# Minibinder edits against a DUF4325 domain-containing protein from Methanosarcinales

Target sequence: MKKCDTVDNEVVINIVEIIDDGICVTDGDGQKIYSVIENALSDGKKVIISFDGVIDLTSAFLNNAIGQLYGNFDEAYIRSKLSVINMDKNDRIILKMVVDRAKRFFDDPDHYIRVAKEVLGDDNGN

Starting binder sequence: NSSSEETKREVSNLKDEILGLARRFLGDDDDEEDVFSSSSSSSEAGELLSVALDFLDNLERYPFRNPSLLRKIVRKAREFIEEHQ

Here is the predicted structure of the unmutated complex.
């Protein structure tokens, strides 16, 4: 049986190949990618996510695909195992904000809720 | 159709503003850093923009919702960044 083109402890995940679309905007698209990443990380593999061919994406997609990982894996594990390639600057900015929020949310979900409430009711109280 | 199209247009404009504010906050040269690094900025502007992105996702998914809250969040983020320049 012939091995895949992946290195022994490494896998490259091509978003467009999995979604079959360069426009990555739905929660369902995010969940498909999440499942593939989660399985590979659970197997102890390094994961490289390729954004080659991605035309458009949303923070919702990135949160569902990547942000949710912080609910199941430690920050250090993700940092050591997960990386991205072929991502333009604007999309990297969105991803960094999604990742930073996910770290804070899963570490202290009450803080995030408190900040949101402060914005909503800063003068009127809640 | 017109109410839904107005909302989508406003959401797109607010998305552009959020990205512009994020670039000012994070700077141009962050593409060299690993996105998953343990050292991340923790400031009120970053938290406000993060909340704005969450609300933006909600509006893009459910366009029948009113974007007025997103406008308020973005305005507060802009004011904070400008006061702490």
């Amino acid at each position: 049986m012939k091995k895949c083109d992946t290195v022994d402890n490494e896998v490259v995940i091509n978003i467009v190949e999995i979604i079959d679309d360069g426009i990555c905007v739905t929660d369902g698209d995010g969940q498909k990618i999440y499942s593939v990443i989660e399985n590979a990380l659970s197997d102890g593999k390094k994961v490289i996510i390729s954004f080659d061919g991605v035309i458009d994406l949303t923070s919702a997609f990135l949160n569902n695909a990547i942000g949710q990982l912080y609910g199941n894996f430690d920050e250090a594990y993700i940092r050591s195992k997960l990386s991205v390639i072929n991502m333009d600057k604007n999309d990297r900015i969105i991803l960094k904000m999604v990742v930073d929020r996910a770290k804070r949310f899963f570490d202290d979900p009450d803080h995030y809720i408190r900040v949101a409430k402060e914005v909503l009711g800063d003068d009127n109280g809640n | 159709n017109s109410s839904s199209e107005e909302t989508k247009r406003e959401v797109s404009n607010l998305k552009d503003e959020i990205l512009g504010l994020a670039r000012r906050f994070l700077g141009d040269d962050d593409d060299e850093e690993d996105v998953f690094s343990s050292s991340s900025s923790s400031s009120e502007a970053g938290e406000l923009l993060s909340v704005a992105l969450d609300f933006l996702d909600n509006l893009e998914r459910y366009p029948f919702r009113n974007p007025s809250l997103l406008r308020k969040i973005v305005r507060k983020a802009r004011e904070f960044i400008e006061e702490h320049q």

All structures and binding effects were predicted from computer models of the interface, and none was measured.

## Design 1

The starting binder received F36->Y/L49->I/R61->S. Loop residue F36 had nestled among target I66, L82, S83, V84 and V99. In binder helix 2, L49 touched target M97 and R61 formed a salt bridge with target D27.

Predicted binding was weaker, and the starting binder remained the working design. The variant could not be placed reliably. A hydroxyl in a largely nonpolar pocket or the removal of the salt bridge may have been responsible.

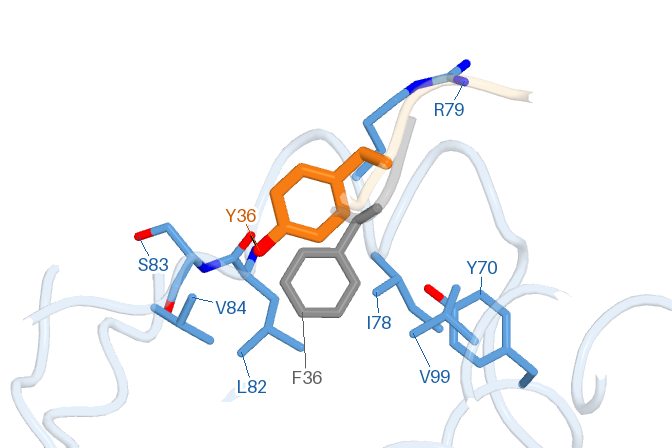
F36->Y near target L82, V84 and V99, with the old side chain gray, the new one orange and target residues blue. These views use one predicted model apiece and draw its polar contacts as dashes; the text goes by what most predictions agree on, which may be fewer bonds.

## Design 2

In E33->L/V51->I, the loop glutamate had hydrogen-bonded through its backbone to target R92, while the helix 2 valine met target Y112 and A116.

This pair was predicted to improve binding and became the working design. L33 lay against target R92, I93 and K96, and I51 kept the valine's partners. Added nonpolar contact at either position could explain the gain.

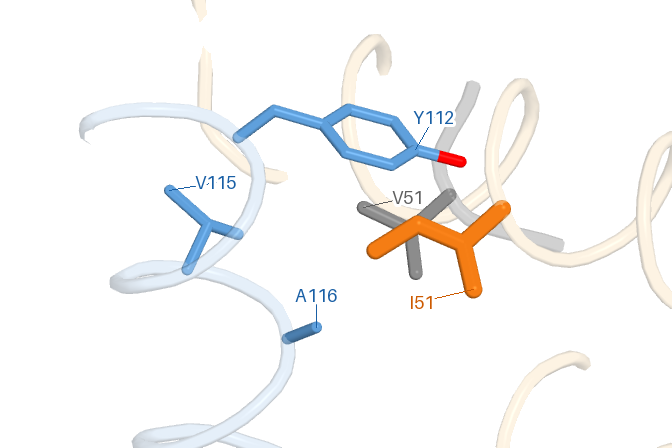
V51->I beside target Y112, V115 and A116.

## Design 3

L26->H replaced a helix 1 leucine that rested on target I93 and K96.

The variant was a poorer predicted binder and was dropped. H26 kept K96 but lost I93, suggesting that the more polar ring covered this patch less well.

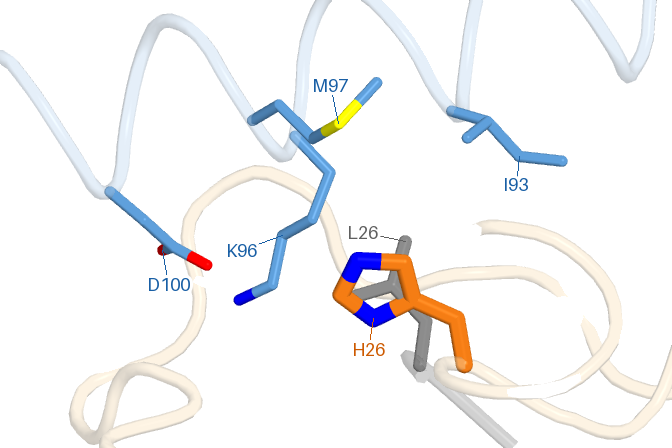
L26->H with target I93, K96, M97 and D100.

## Design 4

L19->D/R61->K changed a helix 1 leucine touching target N90 and I94, and the arginine paired with target D27.

Predicted binding was far weaker, with no dependable placement, and both edits were discarded. Lysine preserved the positive charge, so burying aspartate against I94 was a plausible, though untested, cause.

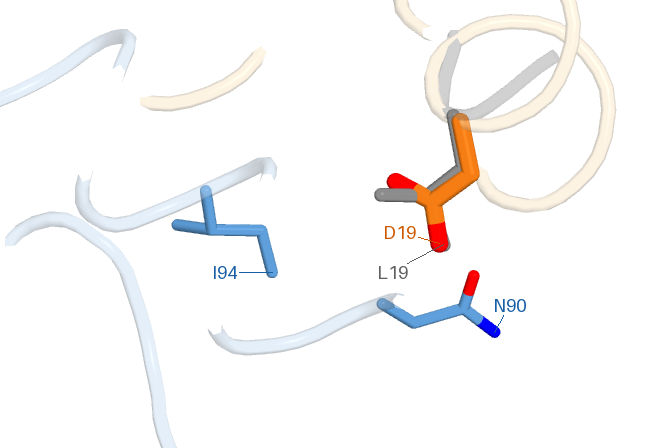
L19->D near target N90 and I94, with the variant laid onto the earlier pose.

## Design 5

A22->I/R61->S enlarged a helix 1 alanine facing target M97 and removed the partner of target D27.

The design came out far behind in the prediction and was set aside. Its position on the target was uncertain. Isoleucine may have crowded M97, but that could not be separated from the loss of R61.

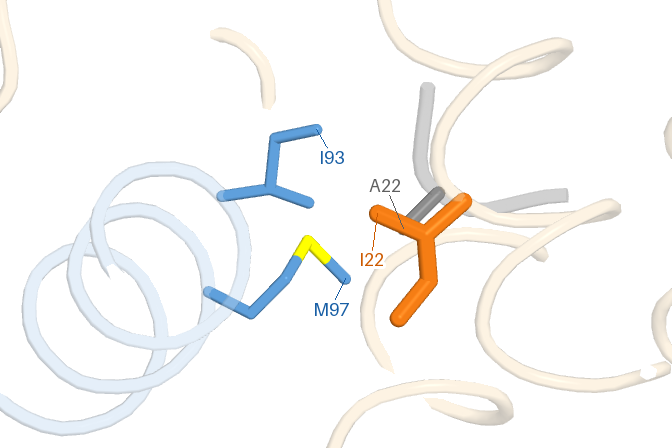
A22->I next to target I93 and M97.

## Design 6

D31->Y/L33->M/S42->E altered the binder's long loop. D31 had formed salt bridges with target K89 and R92, L33 touched target R92, I93 and K96, and S42 grazed target R104.

Predicted binding was essentially unchanged, and the working design stood. Y31 made a backbone hydrogen bond to R92, M33 retained only K96, and E42 found no consistent partner. The salt bridges appeared dispensable, unless another change offset their loss.

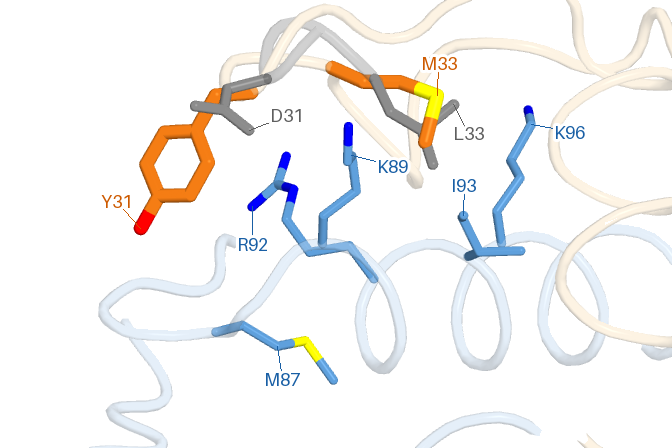
L33->M and D31->Y near target K89, R92, I93 and K96.

## Design 7

L26->N/L53->A replaced the helix 1 leucine on target I93 and K96 and a helix 2 leucine on target M97.

These edits were predicted to impair binding severely and were not kept. No reliable complex emerged, perhaps because both stripped nonpolar cover from the same target helix.

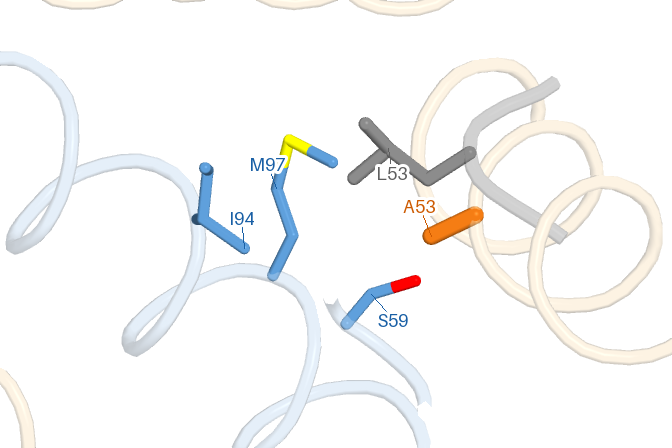
L53->A with target S59, I94 and M97.

## Design 8

L19->V shortened the helix 1 side chain lying against target N90 and I94.

Predicted binding was stronger, making this the working design. V19 kept both partners and added target I93, while binder I18 reached target M97 and binder L53 reached target V98. The smaller, still nonpolar residue may have let the helices settle closer.

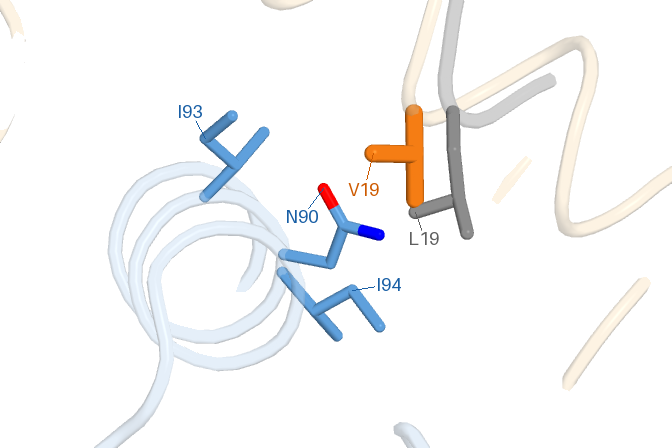
L19->V among target N90, I93 and I94.

## Design 9

K15->Y/F36->E/E60->L spanned helix 1, the loop and helix 2. K15 had hydrogen-bonded to the backbone of target L57, and F36 sat against target L82, S83, V84 and V99. E60 touched target T58 and hydrogen-bonded to target S59.

The result was a much poorer predicted binder, lacking a dependable pose, and was discarded. A charge in the F36 pocket was probably costly, although the other edits also removed hydrogen-bonding groups.

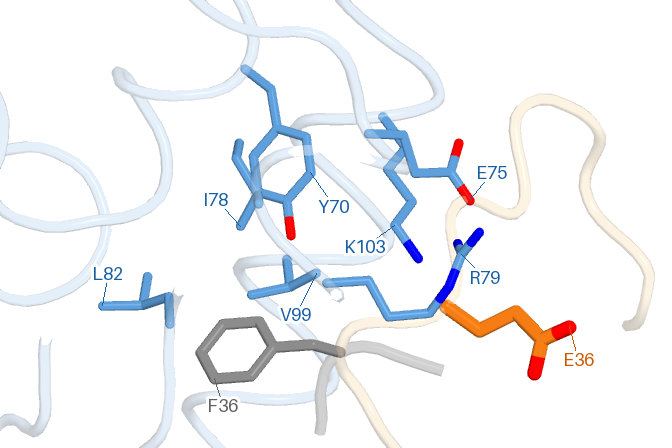
F36->E near target Y70, L82, V99 and K103, with the variant laid onto the earlier pose.

## Design 10

E60->V/R61->N changed helix 2 neighbors that had hydrogen-bonded to target S59 and paired with target D27, respectively.

The pair fell far behind in the prediction and was dropped. V60 retained only target T58, and N61 had no lasting contact. Losing these polar links probably loosened this end of the helix.

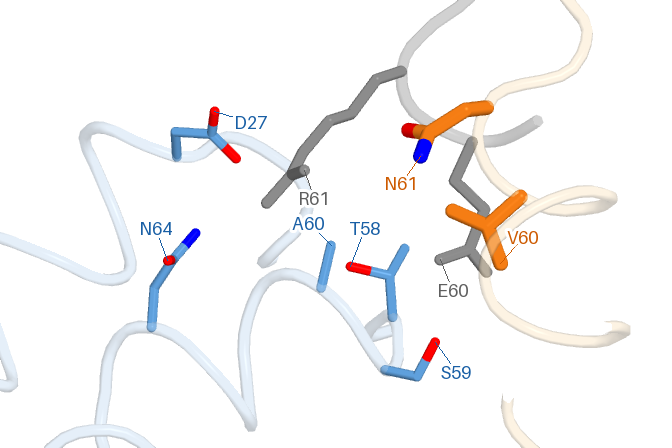
E60->V and R61->N with target D27, T58 and S59.

## Design 11

K76->Y replaced a helix 3 lysine resting on target V119.

The edit was predicted to impair binding and was not retained. Y76 also touched V119, so the contacts did not explain the decline.

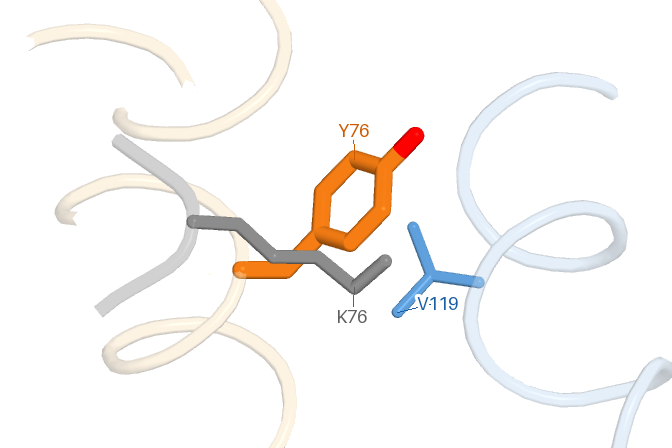
K76->Y beside target V119.

## Design 12

Before L26->Y/V35->P/K72->R, helix 1 residue L26 touched target K96 and loop residue V35 touched target L95. K72, in helix 3, lay against target L120 and hydrogen-bonded to its backbone.

The combination came out ahead in the prediction and became the working design. Y26 added target M97 and a hydrogen bond to target D100, a reach that histidine had lacked. P35 met target R92, L95 and K96 and may have stiffened the loop. R72 traded L120 for a salt bridge with target D123. No edit could be credited individually.

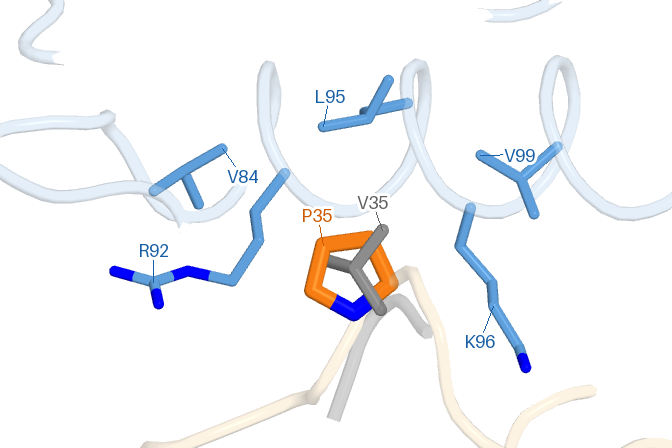
V35->P with target R92, L95 and K96.

## Design 13

D30->A removed a loop carboxylate that only brushed target K89.

This was a better predicted binder and was carried forward. A30 merely grazed target I93, but binder L33 gained a backbone hydrogen bond to target R92, and binder R23 no longer sat near the like-charged K89. The benefit was probably indirect.

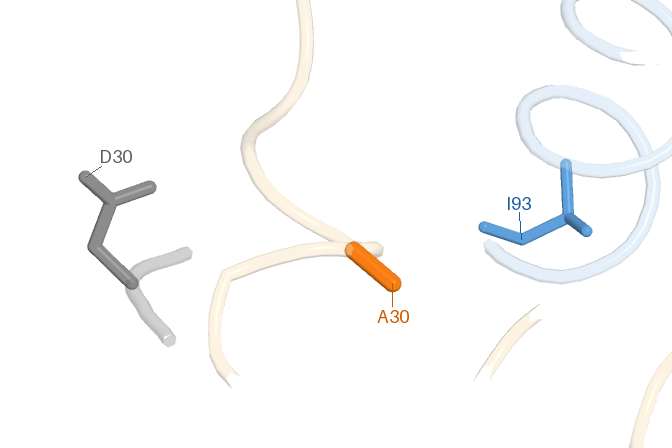
D30->A near target I93, with the old binder laid onto the new pose.

## Design 14

F36->W/L53->R changed the loop residue held by target I66, L82, S83, V84 and V99, and the helix 2 leucine contacting target S59, M97, V98 and R101.

Predicted binding was much weaker, and neither edit was kept. W36 retained the pocket and added target R79 and L95, whereas R53 touched only target I94. This pointed tentatively to the arginine.

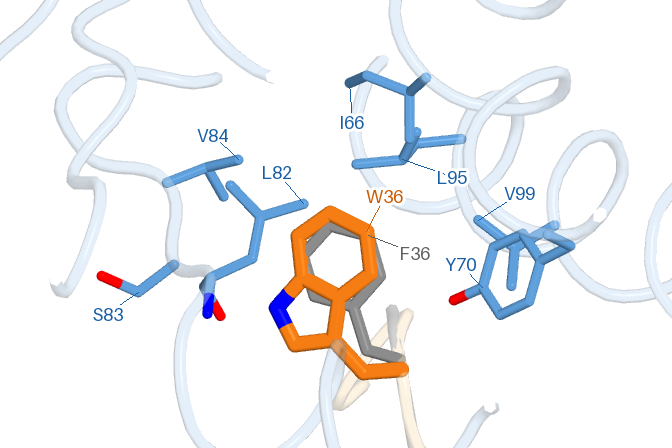
F36->W among target I66, L82, V84, L95 and V99.

## Design 15

L48->K/L56->M replaced two helix 2 leucines, the first against target V119 and the second just reaching target S59.

The edits were predicted to improve binding and entered the working design. K48 had no persistent partner, while M56 lay against target S59 and I94. Methionine's flexible reach may have filled a gap, though it was not tested alone.

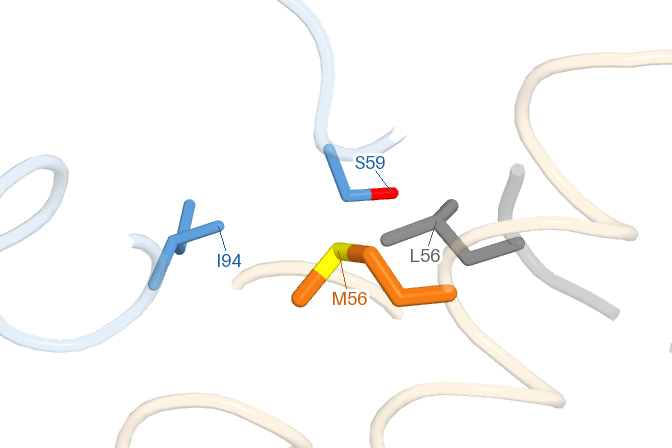
L56->M with target S59 and I94.

## Design 16

L53->R, now alone, replaced the leucine seated against target M97, V98 and R101.

Predicted binding was far weaker, and the leucine was retained. R53 again touched only target I94. A positive charge probably suited this nonpolar patch beside R101 poorly, and could by itself have explained design 14.

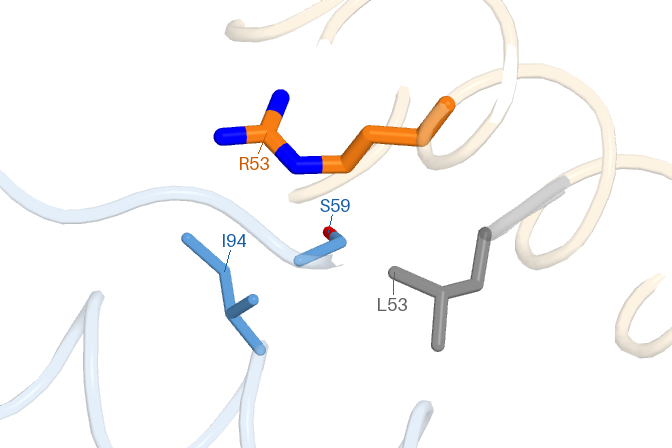
L53->R near target S59 and I94, with the old binder laid onto the new pose.

## Design 17

S39->I changed a loop serine in marginal contact with target K96, D100 and K103.

The variant was a far poorer predicted binder and was rejected. I39 pressed against D100 and K103, while binder V19, E47 and F55 lost contacts elsewhere. Nonpolar bulk among charged residues may have hindered their hydration and shifted the binder.

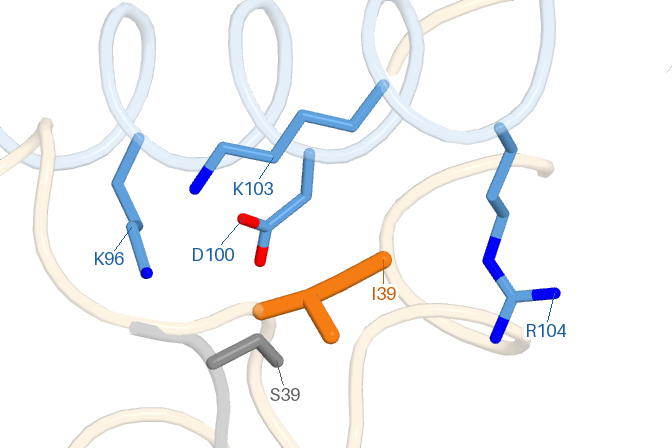
S39->I with target K96, D100, K103 and R104.

## Final design and target preferences

Design 15 was the best overall, with a confidently modelled interface and much stronger predicted binding than the start. It carried L19->V/L26->Y/D30->A/E33->L/V35->P/L48->K/V51->I/L56->M/K72->R.

Final binder sequence: NSSSEETKREVSNLKDEIVGLARRFYGDDADELDPFSSSSSSSEAGEKLSIALDFMDNLERYPFRNPSLLRRIVRKAREFIEEHQ

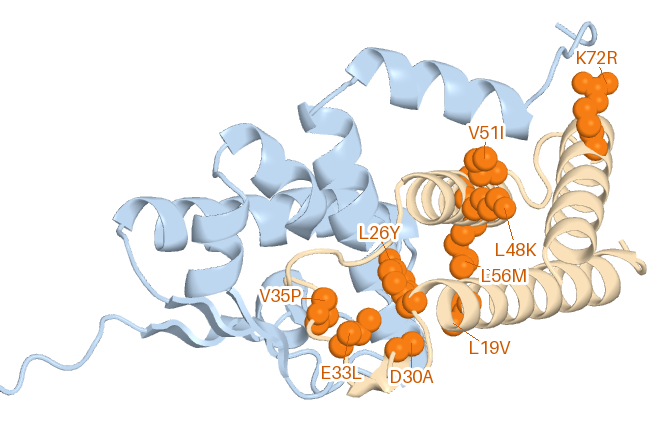
The final complex, with the target pale blue, the binder pale orange and side chains differing from the start as orange spheres.

The predictions favored nonpolar cover of target I93, I94, M97 and V98, most clearly from a compact valine at binder position 19 and leucine at 53, alongside A22 and M56. Binder Y26 combined nonpolar contact with a hydrogen bond to target D100. In the binder loop, F36 occupied the pocket around target I66, L82, V84 and V99, accompanied by L33, P35 and alanine at 30. Binder I51 and F55 covered target V115 and V119.

Polar partners appeared to suit the edges: binder D54 and D57 met target R101, and binder E60 met target S59. Every design replacing F36, E60 or R61 came out behind, although none changed them alone.

The predictions disfavored arginine at binder position 53, isoleucine at 39, histidine at 26 and tyrosine at 76. On the less certain evidence of combined edits, they also argued against acidic residues at 19 or 36 and extra bulk at 22.